The target was a transcriptional regulator with an XRE-family helix-turn-helix domain, from Enterobacteriaceae.

Target sequence: MNFGKRLQQAINELGISQAELGRRVGAKAQSVNGWCSAGILPRAEILEQLPAATGRPLYWFFMTDEDELALSKGYSALPDLTEDQKRMLMLYDMLLPNDRENMLRIYQNRIDEMKAWAEKHVIGKV

The site centred on a hydrophobic patch formed by target P57, L58, Y59 and F62, flanked by the acidic E48 and D67. A 79-residue minibinder covered it, mainly with its second and third helices.

Starting binder sequence: ESLHASDFTPEELTRFLYLYPIYKDEILELIRQFKATNSVFEKDKAFRKIIKIFFEIAGDNPKALKYLVHTVIRMLRAQ

The predicted pose of the binder on its target:
């Protein structure tokens, strides 16, 4: 059963506890431990909340590493992305359209600040 | 991987045999939608619908749920 291992992997990669994952999806820590350790599949309502709670699509929890690689190759029209880039795109896709635009504006503003700083290091002439 | 009639209660088996043919074409269409997109969000949306259907078909039977999930994951990998 791969679900429990994937769930524990997601918890570890987030740097949170099973108790914190439980708080995010409305479950007790004992329930989360049962899902991770005993291979118990949670109810549909809990599964529906996992993408928002973990930043991973639901299908990821049911795949092996080999399945994930094969799926990426079968849909390889996307450029090669790092894992953090893939996570960023998934989180972005989960935002409402207005929130997406706001996040892009924040990102652009940070880049513009860096450019302005770099330009100040060129000694002004006039 | 195989699923046997002895893996069900009589009520679970009746539910499974009745609902699976009804949902089969919808599941196949959702698999097509999953494969047709490069969007992680759209893939996740299609897969969530498949999982909801599996809970309708299998109810609380963990062997039936595992069988349906494994079968669909294999179909999602297939070209």
């Amino acid at each position: 059963m791969n679900f429990g291992k994937r769930l524990q992997q997601a918890i570890n990669e987030l740097g949170i506890s099973q108790a914190e994952l439980g708080r995010r999806v409305g479950a007790k820590a004992q329930s989360v431990n049962g899902w991770c350790s005993a291979g118990i599949l949670p109810r549909a309502e809990i599964l529906e909340q996992l993408p928002a709670a973990t930043g991973r699509p639901l299908y990821w929890f049911f795949m092996t590493d080999e399945d994930e690689l094969a799926l990426s190759k079968g849909y390889s029209a996307l450029p090669d992305l790092t894992e953090d880039q893939k996570r960023m795109l998934m989180l972005y896709d989960m935002l409402l359209p207005n929130d997406r635009e706001n996040m892009l504006r924040i990102y652009q503003n940070r880049i513009d600040e860096m450019k302005a700083w770099a330009e100040k290091h060129v000694i002004g002439k006039v | 991987e195989s699923l046997h009639a002895s893996d069900f209660t009589p009520e679970e088996l009746t539910r499974f045999l009745y609902l699976y043919p009804i949902y089969k074409d919808e599941i196949l269409e959702l698999i097509r939608q999953f494969k047709a997109t490069n969007s992680v969000f759209e893939k996740d949306k299609a897969f969530r619908k498949i999982i909801k259907i599996f809970f309708e078909i299998a109810g609380d039977n963990p062997k039936a749920l595992k069988y349906l999930v494994h079968t669909v994951i294999r179909m999602l990998r297939a070209q």

All structures and outcomes described here were computed, and none came from a binding measurement. Substitutions were made only in the binder.

## Design 1: D44S/K52M

D44S/K52M reduced predicted binding relative to the start. In binder helix 2, D44 had hydrogen-bonded to the backbone of target L58, and K52 had formed a salt bridge with target E48. The variant could not be placed reliably, but losing either charge may have contributed.

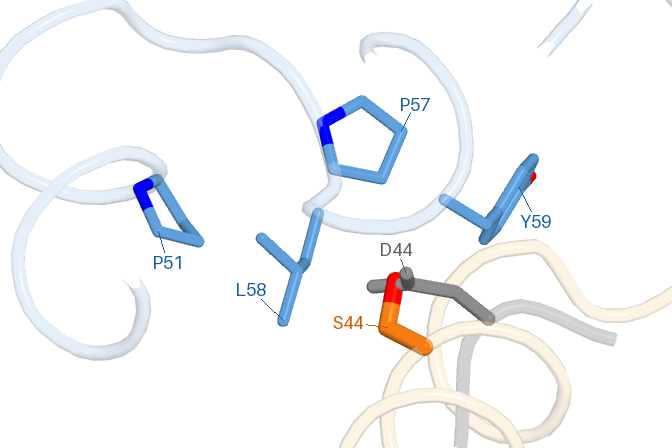
D44S beside target P51, P57, L58 and Y59, with the old side chain gray, the new one orange and target residues blue. Only one of the repeated predictions is pictured each time, with dashes for its possible hydrogen bonds; the discussion ignores those that don't recur across predictions.

## Design 2: F34L/K43L

F34L/K43L scored below the starting design. Binder F34 in helix 1 and K43 in helix 2 had both rested against target Y59. Leucines may have fitted that ring less well, although the new binding geometry was uncertain.

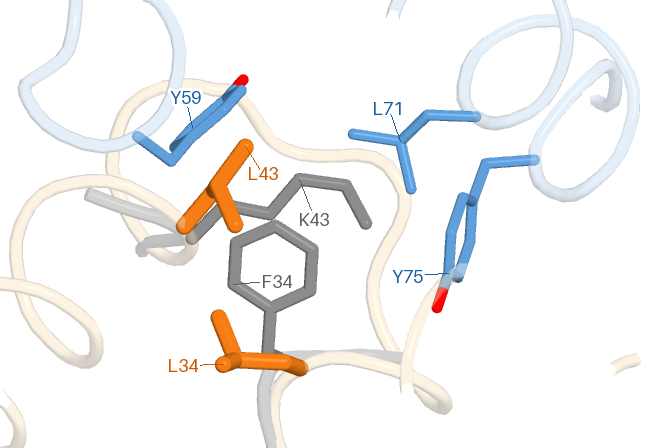
F34L/K43L overlaid on the earlier pose, with target Y59, L71 and Y75.

## Design 3: N38S/F55L

With N38S/F55L, predicted binding was reduced. Binder loop residue N38 had only grazed target Y75, whereas F55 in helix 2 had lain across target R43, A44 and L47. Loss of the ring was a plausible cause, though no dependable pose emerged.

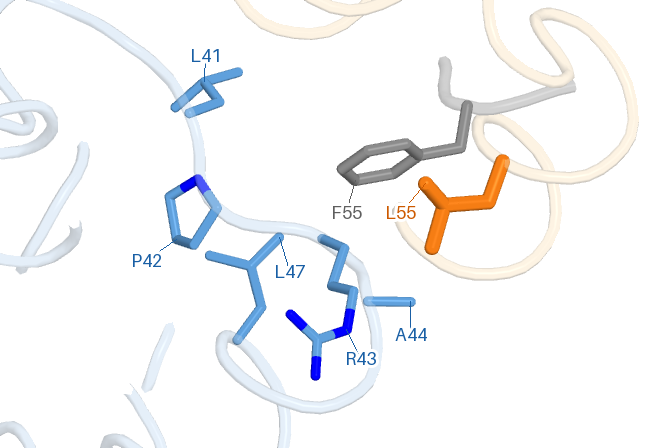
F55L near target R43, A44 and L47.

## Design 4: K43Y/R77V

The K43Y/R77V variant scored below the start. Valine could not reproduce the salt bridge from R77, in binder helix 3, to target D67, and tyrosine added bulk beside target Y59. The pose was unresolved, and either change could have been responsible.

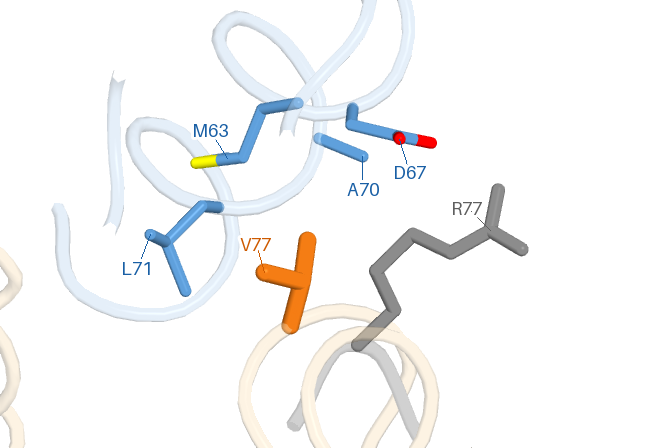
R77V overlaid on the earlier pose, with target M63, D67, A70 and L71.

## Design 5: K43F

K43F alone reduced predicted binding. Its contacts could not be assigned, but the result suggested that the flexible, charged lysine suited the space beside target Y59 better than a rigid aromatic ring.

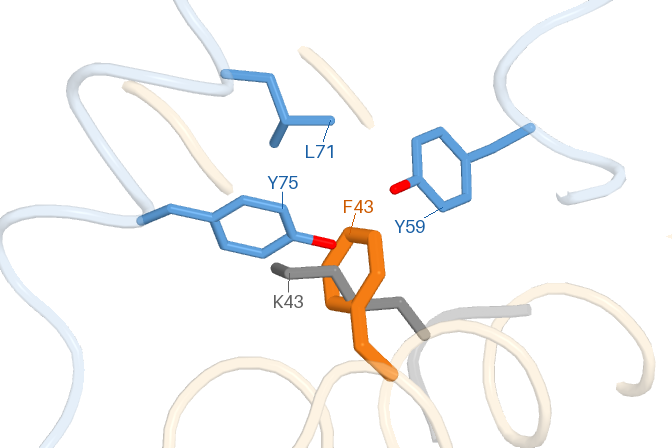
K43F with target Y59, L71 and Y75.

## Design 6: K43I/R77K

K43I/R77K scored below the start and gave no trustworthy pose. Branched isoleucine may have fitted poorly against target Y59. Alternatively, lysine at binder position 77, despite keeping the charge, may have lacked arginine's reach toward target D67.

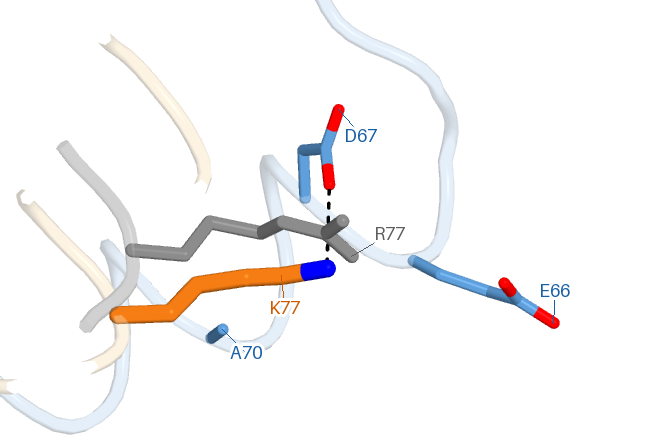
R77K beside target E66, D67 and A70.

## Design 7: F34V/R77N

Predicted binding was reduced by F34V/R77N, so the start remained the best design so far. The substitutions removed a ring that had touched target Y59 and a charge that had paired with target D67. Where the shorter side chains sat was uncertain.

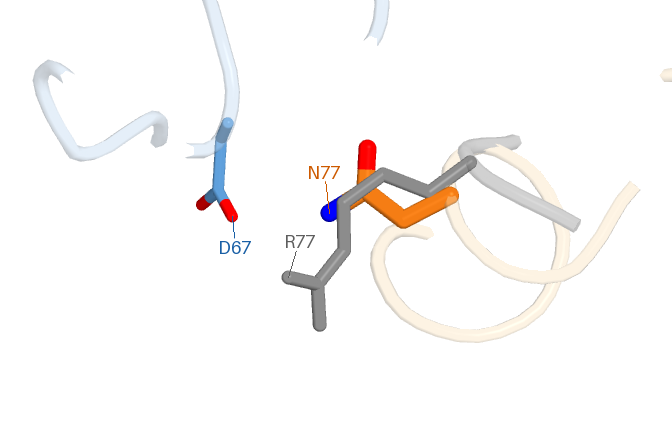
R77N overlaid on the earlier pose, with target D67.

## Design 8: V69I

V69I greatly improved predicted binding and was carried forward. In binder helix 3, isoleucine met target F62 as valine had, and nearby binder I73 gained a contact with target M63. The extra methylene group probably filled the hydrophobic interface more snugly.

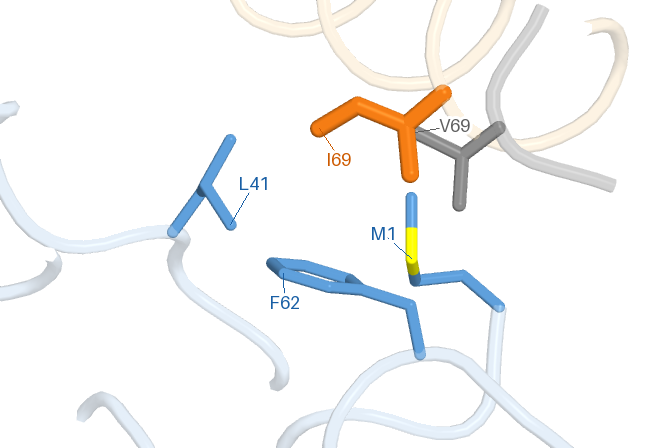
V69I with target M1, L41 and F62.

## Design 9: H70R/R77M

H70R/R77M scored above design 8, and both substitutions were kept. Binder position 70, in helix 3, made no persistent target contact before or after. R77 had formed salt bridges with target E66 and D67 in design 8, whereas methionine lay against target M63 and D67. The binder shifted, its F34 leaving target L71 and its I73 leaving target M63. Nonpolar packing at position 77 may have outweighed these losses, but neither substitution was tested alone.

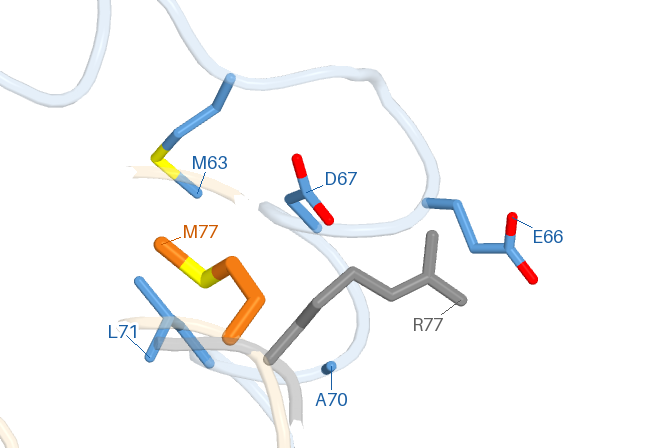
R77M among target M63, E66, D67, A70 and L71.

## Design 10: N38I/D44Y

N38I/D44Y scored far below design 9, the best design so far. Binder N38 had made a backbone hydrogen bond to target Y75, while D44 had nestled against target P57 and Y59 and bonded to the L58 backbone. Tyrosine was perhaps too large for that niche, though the complex could not be modelled with confidence.

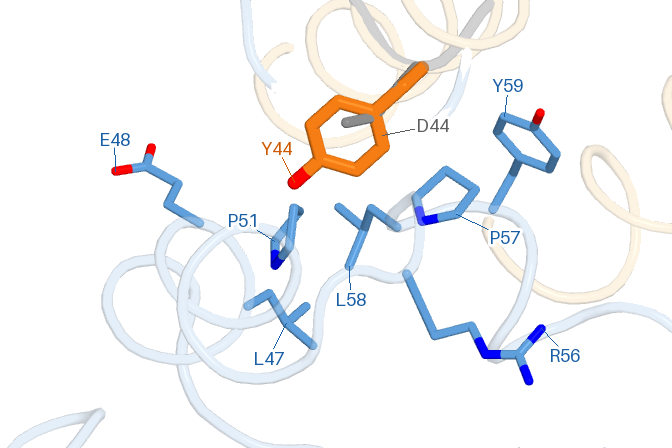
D44Y overlaid on the earlier pose, near target P57, L58 and Y59.

## Design 11: D44E/F55I

D44E/F55I sharply reduced predicted binding. Glutamate kept the hydrogen bond to the target L58 backbone and added one to that of Y59. Isoleucine, however, reached target A44 but not R43 or L47, and binder R48 lost its hold on target P51 and L58. The added hydrogen bond apparently did not offset the lost packing.

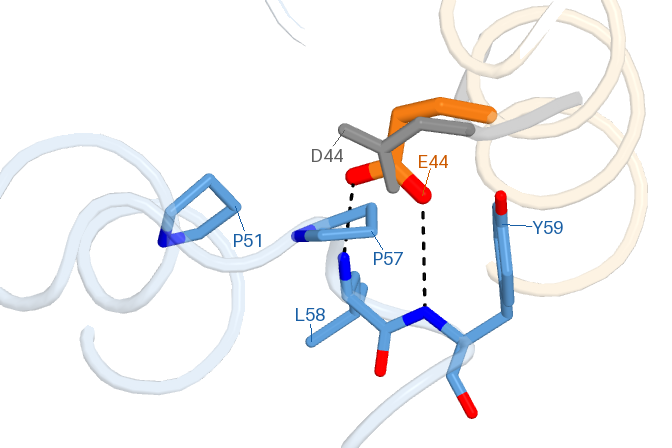
D44E with target P51, P57, L58 and Y59.

## Design 12: N38L/R48N

N38L/R48N left predicted binding essentially unchanged and was not retained. Binder position 38 traded its backbone bond to target Y75 for contact with target L78. In helix 2, N48 still touched target L58 but no longer P51. Binder I51 lost target L58, while D44 gained packing there and a bond to the target Y59 backbone, so gains and losses may have balanced.

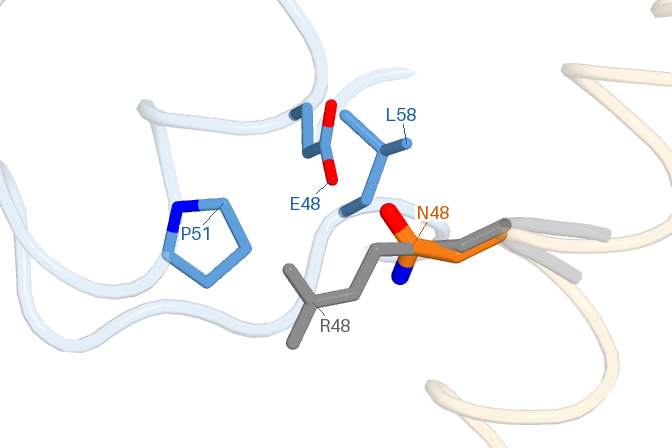
R48N beside target E48, P51 and L58.

## Design 13: N38R/D44R

With N38R/D44R, predicted binding was greatly reduced, and no reliable pose was found. Arginine, long and positive, was unlikely to replace aspartate as a hydrogen-bond acceptor at the target L58 backbone. The binder loop change near target Y75 may also have mattered.

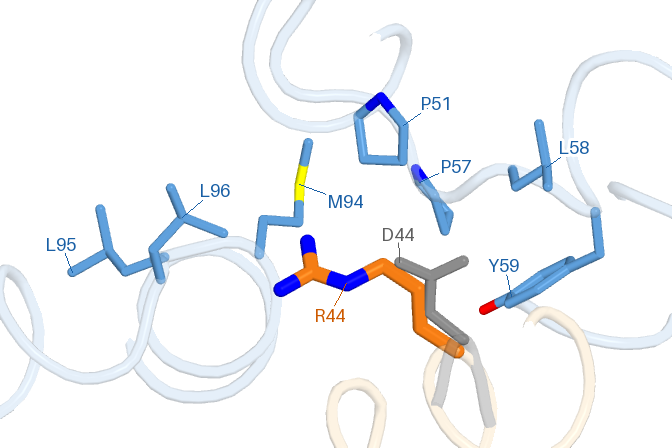
D44R overlaid on the earlier pose, near target P51, P57, L58 and Y59.

## Design 14: L3S/F55Y

L3S/F55Y scored below design 9. Binder loop position 3 had no stable target contact in either form. Tyrosine preserved the packing on target R43, A44 and L47 and hydrogen-bonded to the P42 backbone. The binder moved, its D44 replacing its I51 against target L58 and its K66 reaching target L41. These contacts did not readily explain the decline.

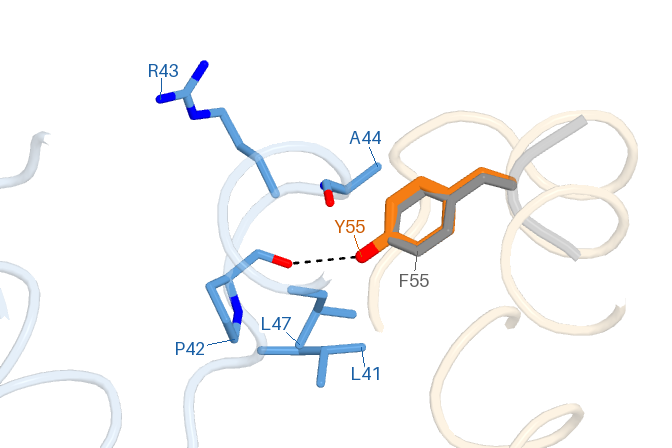
F55Y with target L41, P42, R43, A44 and L47.

## Design 15: K43W/F55L

K43W/F55L strongly reduced predicted binding. It introduced a bulky ring where lysine had met target Y59 and removed the ring that had covered target R43, A44 and L47. Although the pose was indeterminate, the outcome agreed with designs 3 and 5.

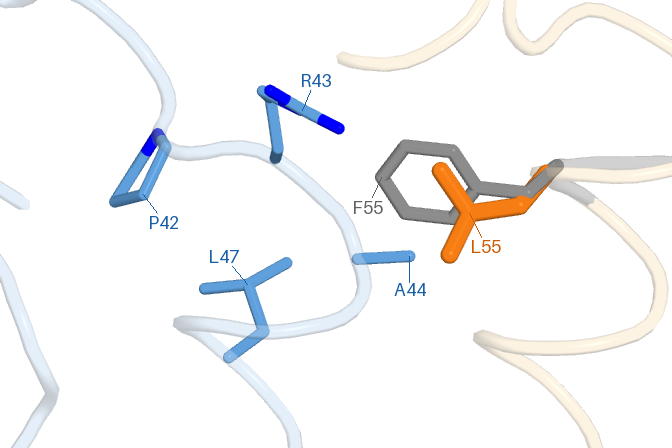
F55L overlaid on the earlier pose, with target P42, R43, A44 and L47.

## Design 16: P62Q/M77L

P62Q/M77L improved predicted binding over design 9, and both substitutions were carried forward. In binder helix 3, P62 had made no lasting target contact, whereas glutamine lay against target L41 and hydrogen-bonded to its backbone. Leucine at position 77 stayed on target D67 and exchanged M63 for L71.

Binder K66 replaced L65 against target L41, binder I73 regained target M63, and binder R48 formed a salt bridge with target E48. Helix 3 may have been better seated at both ends, though the two contributions could not be separated.

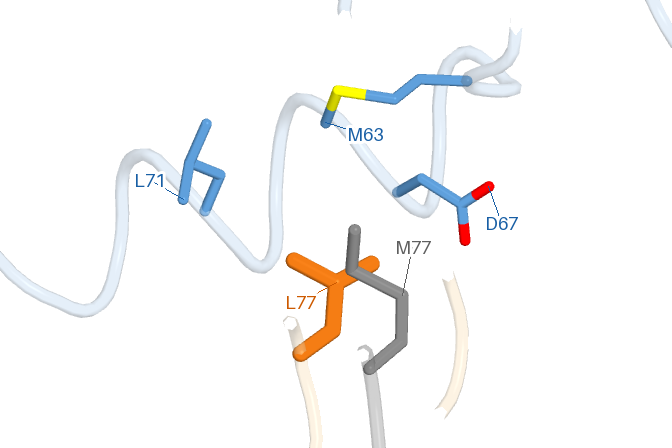
M77L with target M63, D67 and L71.

## Design 17: D44E/F47I

D44E/F47I scored far below design 16. Glutamate retained the bond to the target L58 backbone. In binder helix 2, F47 had spanned target L58, Y59 and F62, but isoleucine reached only L58. Among other rearrangements, binder V40 and K43 lost target P57 and Y59, respectively. Removing the central ring was a likely cause, yet both designs containing D44E fared poorly, so glutamate could not be cleared.

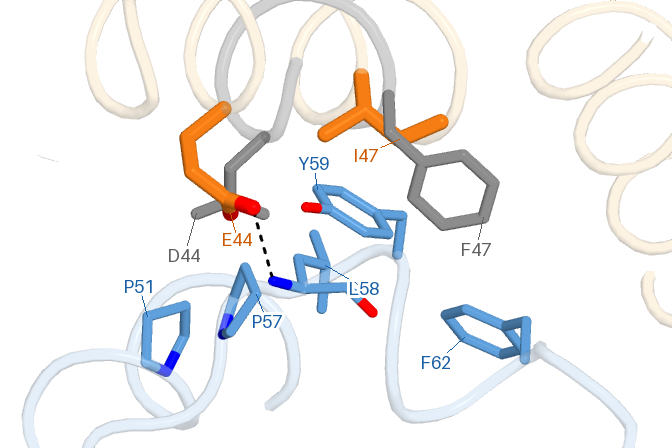
D44E/F47I with target P51, P57, L58, Y59 and F62.

## Overall result and target preferences

Design 16 was the best overall. It carried P62Q/V69I/H70R/R77L relative to the start, scored far above it and had a confidently predicted interface.

Final binder sequence: ESLHASDFTPEELTRFLYLYPIYKDEILELIRQFKATNSVFEKDKAFRKIIKIFFEIAGDNQKALKYLIRTVIRMLLAQ

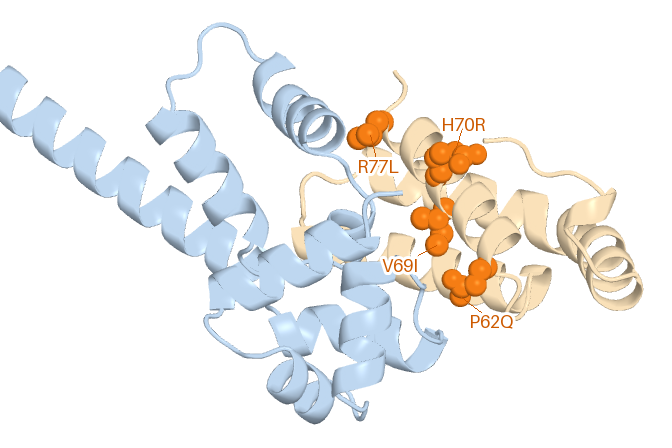
The final complex, with the target pale blue, the binder pale orange and side chains that differ from the start as orange spheres.

On binder helix 2, the predictions favored phenylalanine at position 47, over target L58, Y59 and F62, and at position 55, over target R43, A44 and L47. They also favored a compact aspartate at 44 to bond with the target L58 backbone, and binder K43 and F34 beside target Y59.

On helix 3, the clearest preference was for isoleucine over valine at 69, which joined binder I73 against target F62. Glutamine at 62, bonding to the target L41 backbone, was favored together with leucine at 77, against target D67 and L71. A salt bridge at 77 was dispensable.

The predictions argued against an aromatic ring at binder position 43. On the evidence of paired substitutions only, they also disfavored replacing D44 or F55, smaller aliphatic residues at 34 or 47, branched ones at 43, and valine, asparagine or lysine at 77. Extra hydrogen bonds did not by themselves ensure improved predicted binding.